Substitutions in a nanobody against a winged helix-turn-helix domain: problems with worked solutions

The target is a winged helix-turn-helix domain-containing protein from Bacteroidota, possibly one domain of a longer chain: MREFIARVRVIFRRNEEKARYSSPQSAQIIIAGLEIDVDKRKVMLRGERIELSPREFELIVLLASNPCRSYSRKQLLSLVWGYDFEGYEHTVNTRINRLRGKIETDVSSPTFILTTWGIGYRFNEEL
The binder is a nanobody of 113 residues, and this is its starting sequence: QVQLQESGGGLVQPGGSLRLSCAASGTDANLPLLGWYRQAPGKERELVASINFDGNTKYAESVEGRFTISRDNVKNTLYLQMNSLKPEDTAMYYCRDLVSNSWGQGTQVTVSS

The site on the target combines helical residues (Glu58, Val61, Leu62, Ser65, Leu79), strand residues (Ile29, Arg41) and loop residues (Gln25, Ser26, Ala27, Val38, Asp39, Asn66, Cys68, Arg69, Tyr71). It is part greasy, part charged. Every structure and every binding result below comes from a model; none was measured. Each trial applies its substitutions to the baseline, the best design so far, which at first is the starting design.

Problem, trial 1. Which better describes the Phe53 to Trp variant, in CDR2: a stronger predicted binder than the baseline, or a weaker one?
Solution. A weaker one, by prediction, so Phe53 stays. In the baseline, Phe53 lies against the target's Arg69 and its backbone hydrogen-bonds to Asn66. Trp53 still covers Arg69 and adds Tyr71, but that hydrogen bond goes, as does the one from the backbone of binder Pro32 to Asn66. The bulkier side chain may cost more in hydrogen bonds than it gains in surface.

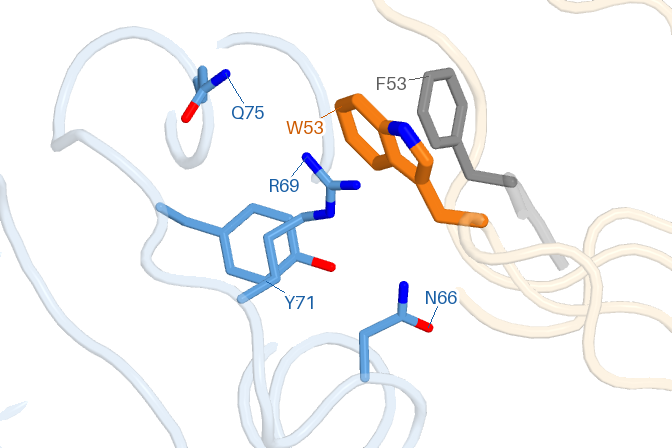
Close-up of Phe53 to Trp, with the old side chain in gray, the new one in orange and target residues Asn66, Arg69, Tyr71 and Gln75 in blue. Only one of the repeated predictions is pictured each time, with dashes for its possible hydrogen bonds; only those that persist from model to model count as bonds in the text.

Problem, trial 2. Are Phe53 to Leu and Asp54 to Arg, neighbors in CDR2, together expected to be affinity-enhancing or affinity-reducing?
Solution. Expected to be strongly reducing; the baseline stands. Asp54 forms a salt bridge with the target's Arg69. Arg54 would set positive charge against positive charge, a likely reason for the loss, though Leu53 may contribute. The model finds no placement it trusts, so there are no new contacts to read.

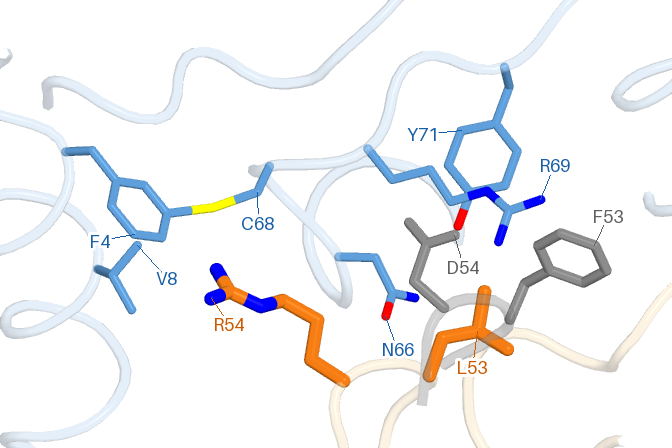
Close-up of Phe53 to Leu and Asp54 to Arg, with target residues Phe4, Val8, Asn66, Cys68, Arg69 and Tyr71.

Problem, trial 3. What happens to predicted binding if we go with Ala29 to Asp, Pro32 to Thr and Leu33 to Ile, all in CDR1?
Solution. It gets much weaker, and none of the three is kept. In the baseline, Ala29 rests on the target's Leu79, Pro32 on Leu62 and Leu33 on Ser65. Asp29 would bring a charge to greasy Leu79, which plausibly hurts. The variant has no reliable pose, and the trial cannot divide the blame.

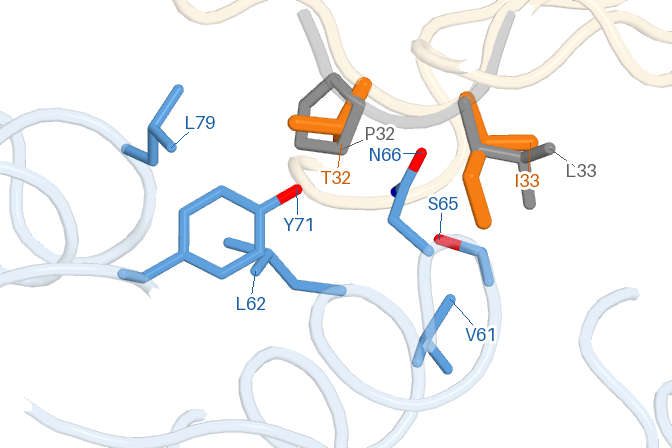
Close-up of Pro32 to Thr and Leu33 to Ile, laid onto the earlier design's pose, with target residues Val61, Leu62, Ser65, Asn66, Tyr71 and Leu79.

Problem, trial 4. True or false: the Asn52 to Arg variant, changed in CDR2, is predicted to bind the target less tightly than the baseline does.
Solution. True, and by a wide margin; Asn52 stays. Its side chain hydrogen-bonds to the backbone of the target's Ser65. Arginine is much longer and carries a charge, so it probably cannot take the same place. The model offers no dependable pose for it.

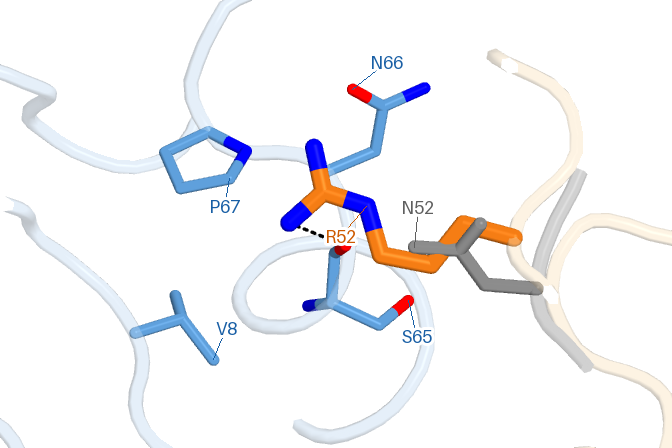
Close-up of Asn52 to Arg, with target residues Val8, Ser65, Asn66 and Pro67.

Problem, trial 5. I would be grateful to learn whether the variant with Ala29 to Gly (CDR1), Tyr59 to Ile (CDR2) and Leu98 to Arg (CDR3) is expected to keep, gain or lose binding.
Solution. Likely to lose much of it, so all three are dropped. Leu98 lies against the target's Val38, and its backbone hydrogen-bonds to Arg41. Arg98 would put a positive charge near Arg41 and beside a greasy valine, a plausible cause. Ala29 touches Leu79, while Tyr59 has no steady contact. With three changes and an unsettled pose, the cause stays open.

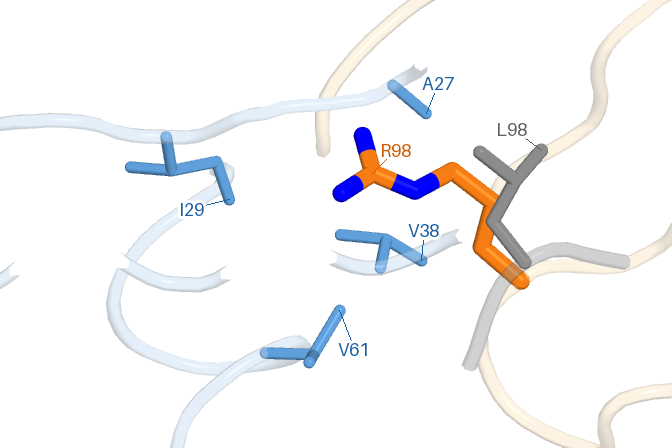
Close-up of Leu98 to Arg, laid onto the earlier design's pose, with target residues Ala27, Ile29, Val38 and Val61.

Problem, trial 6. Is Asn52 to Gln, in CDR2, a gain-of-affinity substitution by prediction?
Solution. No, it sharply reduces predicted affinity, and Asn52 remains. Glutamine has the same amide group as asparagine on a longer chain, yet the model no longer settles on a pose. Since Arg52 also fails, length seems to matter here: the hydrogen bond to the backbone of the target's Ser65 appears to suit a short side chain.

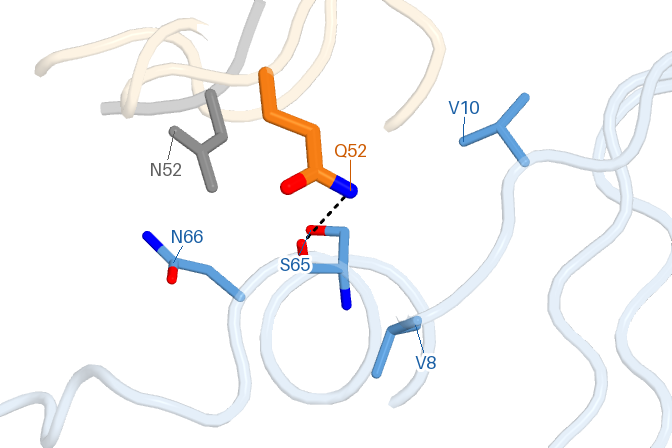
Close-up of Asn52 to Gln, with target residues Val8, Val10, Ser65 and Asn66.

Problem, trial 7. Which better describes the Leu33 to Tyr variant, in CDR1: a stronger predicted binder than the baseline, or a weaker one?
Solution. A stronger one, by prediction, and Tyr33 joins the baseline. Leu33 covers only the target's Ser65; Tyr33 covers Val61 as well. Elsewhere, Asp54 gains a hydrogen bond to Asn66 and Arg96 one to the backbone of Val38, while the backbones of Pro32 and Phe53 lose theirs to Asn66. The larger aromatic surface probably outweighs those losses.

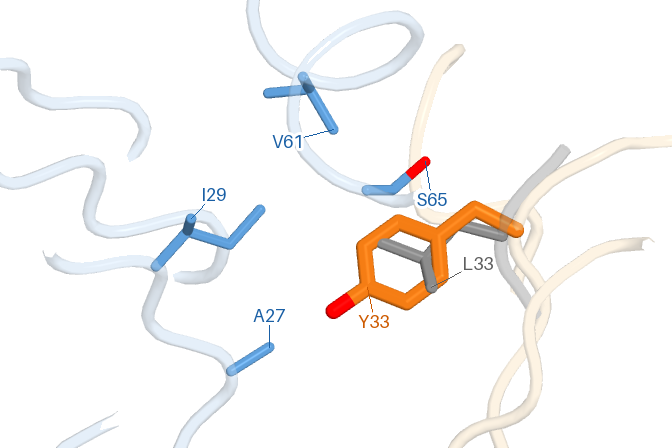
Close-up of Leu33 to Tyr, with target residues Ala27, Ile29, Val61 and Ser65.

Problem, trial 8. Are Tyr33 to Leu (CDR1), Phe53 to Met (CDR2) and Val99 to Ile (CDR3) together expected to be affinity-enhancing or affinity-reducing?
Solution. Expected to be reducing, so the baseline keeps Tyr33, Phe53 and Val99. Leu33 has only slight contact with the target's Val61 and Ser65, which fits the result of trial 7. Met53 still covers Arg69, and Ile99 keeps its neighbors Glu58 and Leu62 and adds Val61. The smaller side chain at 33 is the likeliest cause, though the others are not cleared.

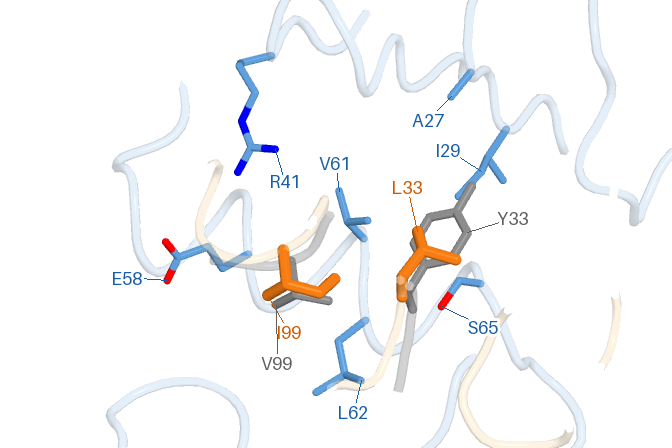
Close-up of Val99 to Ile and Tyr33 to Leu, with target residues Ala27, Ile29, Arg41, Glu58, Val61, Leu62 and Ser65.

Problem, trial 9. What happens to predicted binding if we go with Phe53 to Tyr and Lys58 to Thr, both in CDR2, and Ser100 to Thr in CDR3?
Solution. It improves, and all three enter the baseline. Tyr53 stays on the target's Arg69 while its backbone regains the hydrogen bond to Asn66, as does that of Pro32; Asp54 loses its own bond to Asn66. Lys58 had no steady contact, and Thr58 grazes Phe12. Thr100 adds light contact with Leu79 and Val80. The whole pose shifts, so the credit is shared.

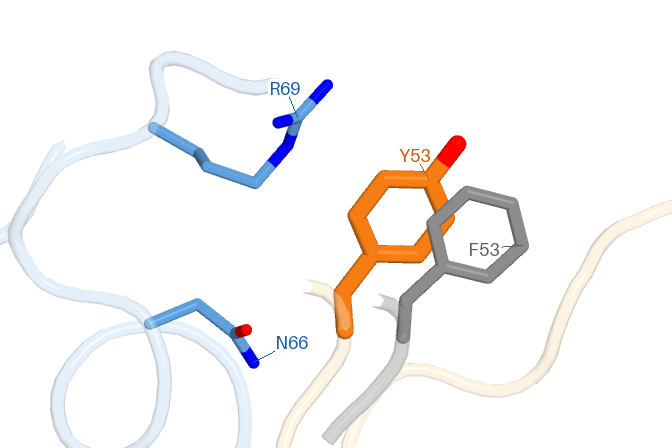
Close-up of Phe53 to Tyr, with target residues Asn66 and Arg69.

Problem, trial 10. True or false: the variant with Tyr53 to Leu and Asn56 to Thr (CDR2) and Thr100 to Gln (CDR3) is predicted to bind less tightly than the baseline does.
Solution. True, and far less tightly; nothing is carried forward. Yet Leu53 keeps both the contact with the target's Arg69 and the backbone hydrogen bond to Asn66, and the Gln100 side chain gains hydrogen bonds to the backbone of Leu79 and Val80. Against that, Asn56 gives up slight contacts with Arg2 and Ile5, and Pro32 leaves Leu79. These contacts do not explain so large a drop.

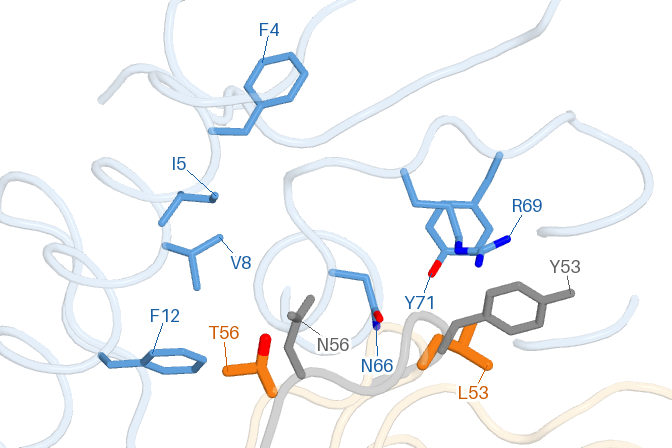
Close-up of Tyr53 to Leu and Asn56 to Thr, with target residues Phe4, Ile5, Val8, Phe12, Asn66, Arg69 and Tyr71.

Problem, trial 11. I would be grateful to learn whether the Thr58 to Lys variant, which restores the starting residue in CDR2, is expected to keep, gain or lose binding.
Solution. Likely to lose some, so Thr58 stays. Thr58 grazes the target's Phe12, whereas Lys58 grazes Gln28 instead. Both contacts are slight; perhaps the long charged chain gains too little to repay being held in place.

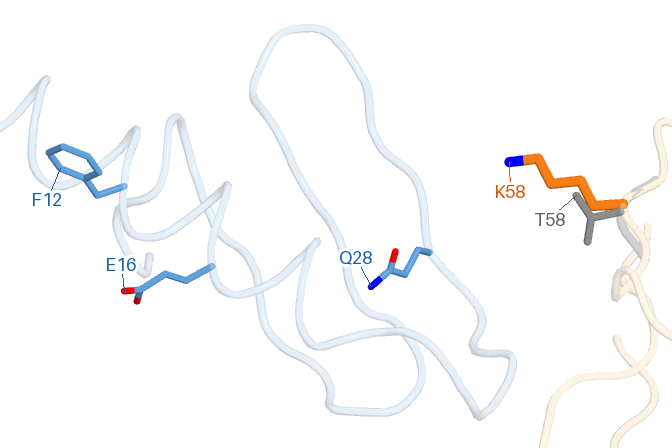
Close-up of Thr58 to Lys, with target residues Phe12, Glu16 and Gln28.

Problem, trial 12. Is the pair Leu98 to Ser and Val99 to Ile, in CDR3, a gain-of-affinity change by prediction?
Solution. No, it greatly reduces predicted affinity, and both original residues stay. Leu98 lies against the target's Val38; serine is smaller and polar, so lost greasy contact is a reasonable suspect. Val99 touches Glu58 and Leu62, and Ile99 may share the blame. No trustworthy pose emerges to settle it.

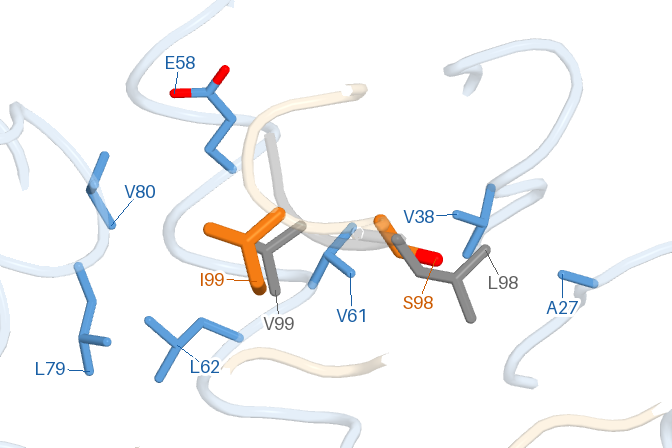
Close-up of Val99 to Ile and Leu98 to Ser, laid onto the earlier design's pose, with target residues Ala27, Val38, Glu58, Val61, Leu62, Leu79 and Val80.

Problem, trial 13. Which better describes the variant with Asn56 to Asp (CDR2), Arg96 to Ile and Asn101 to Arg (both CDR3): a stronger predicted binder than the baseline, or a weaker one?
Solution. A much weaker one, by prediction, and the baseline is unchanged. Arg96 forms a salt bridge with the target's Asp39, which isoleucine cannot do. Asn101 rests on Arg41, where Arg101 would add like charge. Either could hurt, and Asp56 is not excluded; the model gives no firm pose.

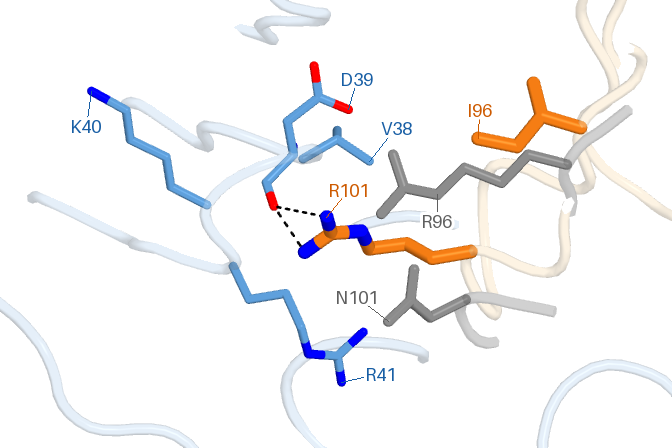
Close-up of Asn101 to Arg and Arg96 to Ile, with target residues Val38, Asp39, Lys40 and Arg41.

Problem, trial 14. Are Gly55 to Ser and Thr58 to Lys, both in CDR2, together expected to be affinity-enhancing or affinity-reducing?
Solution. Expected to be reducing, so Gly55 and Thr58 stay. Neither Ser55 nor Lys58 holds a steady target contact. The pose shifts: the backbones of Pro32 and Tyr53 lose their hydrogen bonds to the target's Asn66, Asp54 gains one there, and binder Asp28 comes near target Asp84, like charge to like. Lys58 alone is already unfavorable in trial 11, so it probably contributes; the effect of Ser55 is unclear.

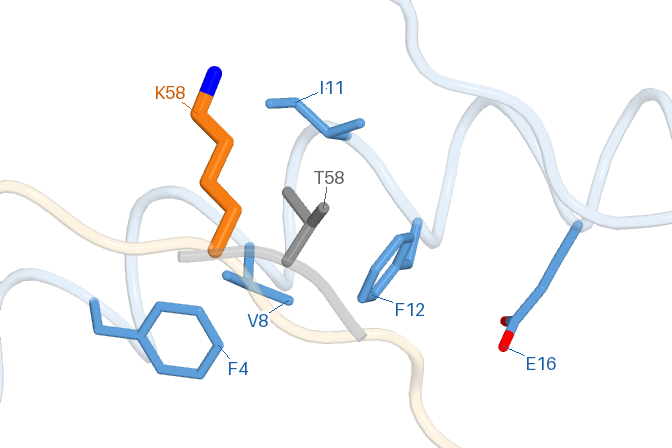
Close-up of Thr58 to Lys, with target residues Phe4, Val8, Ile11, Phe12 and Glu16.

Problem, trial 15. What happens to predicted binding if we go with Thr57 to Ile, in CDR2?
Solution. It gets much weaker, and Thr57 is kept. Thr57 has only a slight contact with the target's Phe12; Ile57 has no steady one, and the pose shifts. So small a contact does not account for so large a loss.

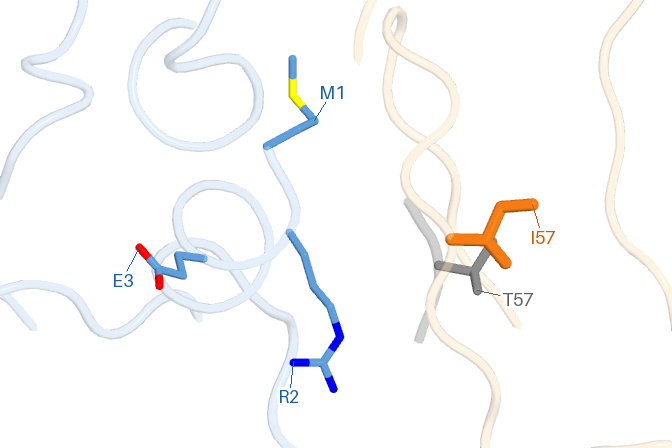
Close-up of Thr57 to Ile, with target residues Met1, Arg2 and Glu3.

Problem, trial 16. True or false: the variant with Tyr53 to Met and Gly55 to Ser, both in CDR2, is predicted to bind less tightly than the baseline does.
Solution. False; it is predicted to bind more tightly, and both substitutions enter the baseline. Met53 keeps the backbone hydrogen bond to the target's Asn66 and the contact with Arg69, and also lies against Asn66. Its flexible chain may fit that surface well. Ser55 still has no steady contact, but the pair was not separated, so its share is unknown.

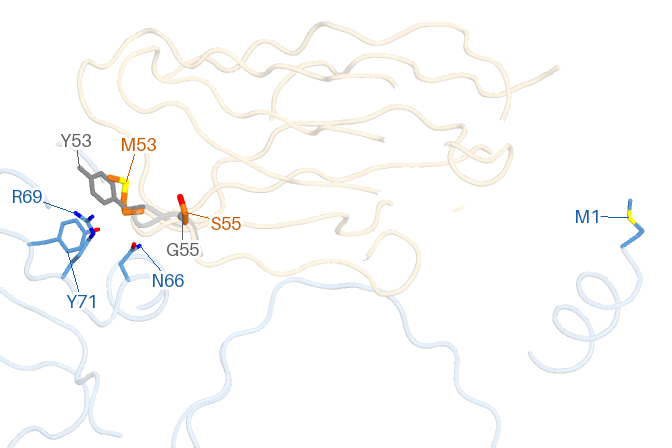
Close-up of Tyr53 to Met and Gly55 to Ser, with target residues Met1, Asn66, Arg69 and Tyr71.

Problem, trial 17. I would be grateful to learn whether the Tyr33 to Arg variant, in CDR1, is expected to keep, gain or lose binding.
Solution. Likely to lose a great deal, so Tyr33 stays. Tyr33 covers the target's Val61 and Ser65; arginine would bring a charge to greasy Val61, a probable reason for the loss. The model cannot place the variant with confidence.

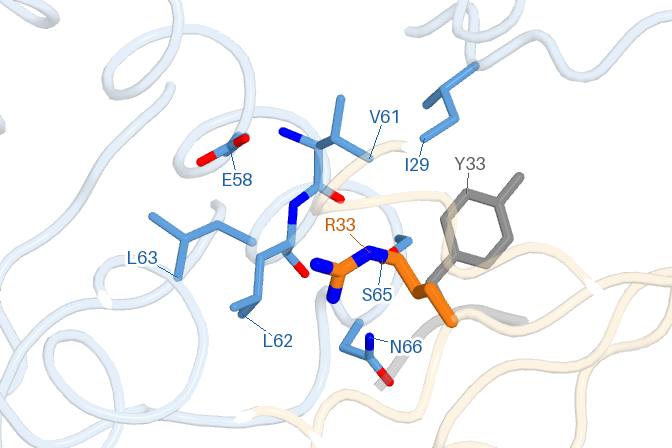
Close-up of Tyr33 to Arg, laid onto the earlier design's pose, with target residues Ile29, Glu58, Val61, Leu62, Leu63, Ser65 and Asn66.

The best design is therefore the one from trial 16, predicted to bind far better than the start. It carries Leu33 to Tyr, Phe53 to Met, Gly55 to Ser, Lys58 to Thr and Ser100 to Thr: QVQLQESGGGLVQPGGSLRLSCAASGTDANLPYLGWYRQAPGKERELVASINMDSNTTYAESVEGRFTISRDNVKNTLYLQMNSLKPEDTAMYYCRDLVTNSWGQGTQVTVSS

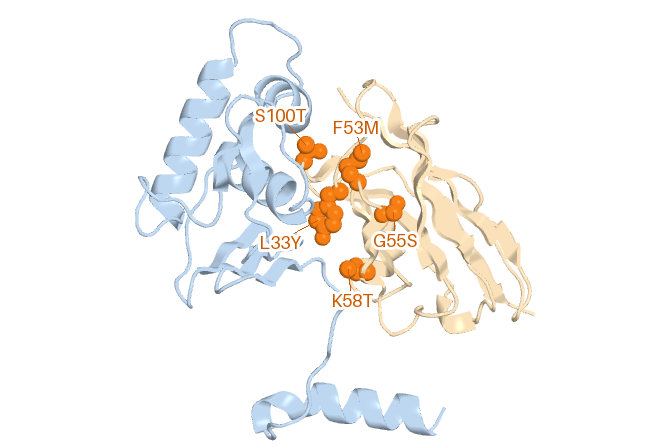
The whole final complex, with the target in pale blue, the binder in pale orange and the side chains that differ from the start as orange spheres.

What does this target want from a binder? The predictions favor a large aromatic side chain at position 33, where tyrosine covers Val61 and Ser65; leucine does less and arginine fails. Position 52 wants a short amide: asparagine reaches the backbone of Ser65, and both longer replacements fail. Position 53 should cover Arg69 while its backbone holds Asn66. Methionine is in the best design, but it also appears in a losing group, so its benefit may depend on its companions; tryptophan is unfavorable on its own.

Charge should be matched. Asp54 faces Arg69 and Arg96 faces Asp39, and the trials that replace them do badly, though always with other changes present. Leu98 supplies greasy contact at Val38, and both groups that replace it with a polar or charged residue fail. Pro32 and Val99 cover Leu62, and no group that changes either one improves the design. At position 58, threonine is favored over lysine. Thr57 is best left alone, for reasons the contacts do not show. The predictions advise against charge on the greasy patches, like charge near Arg41 or Arg69, and longer side chains at position 52.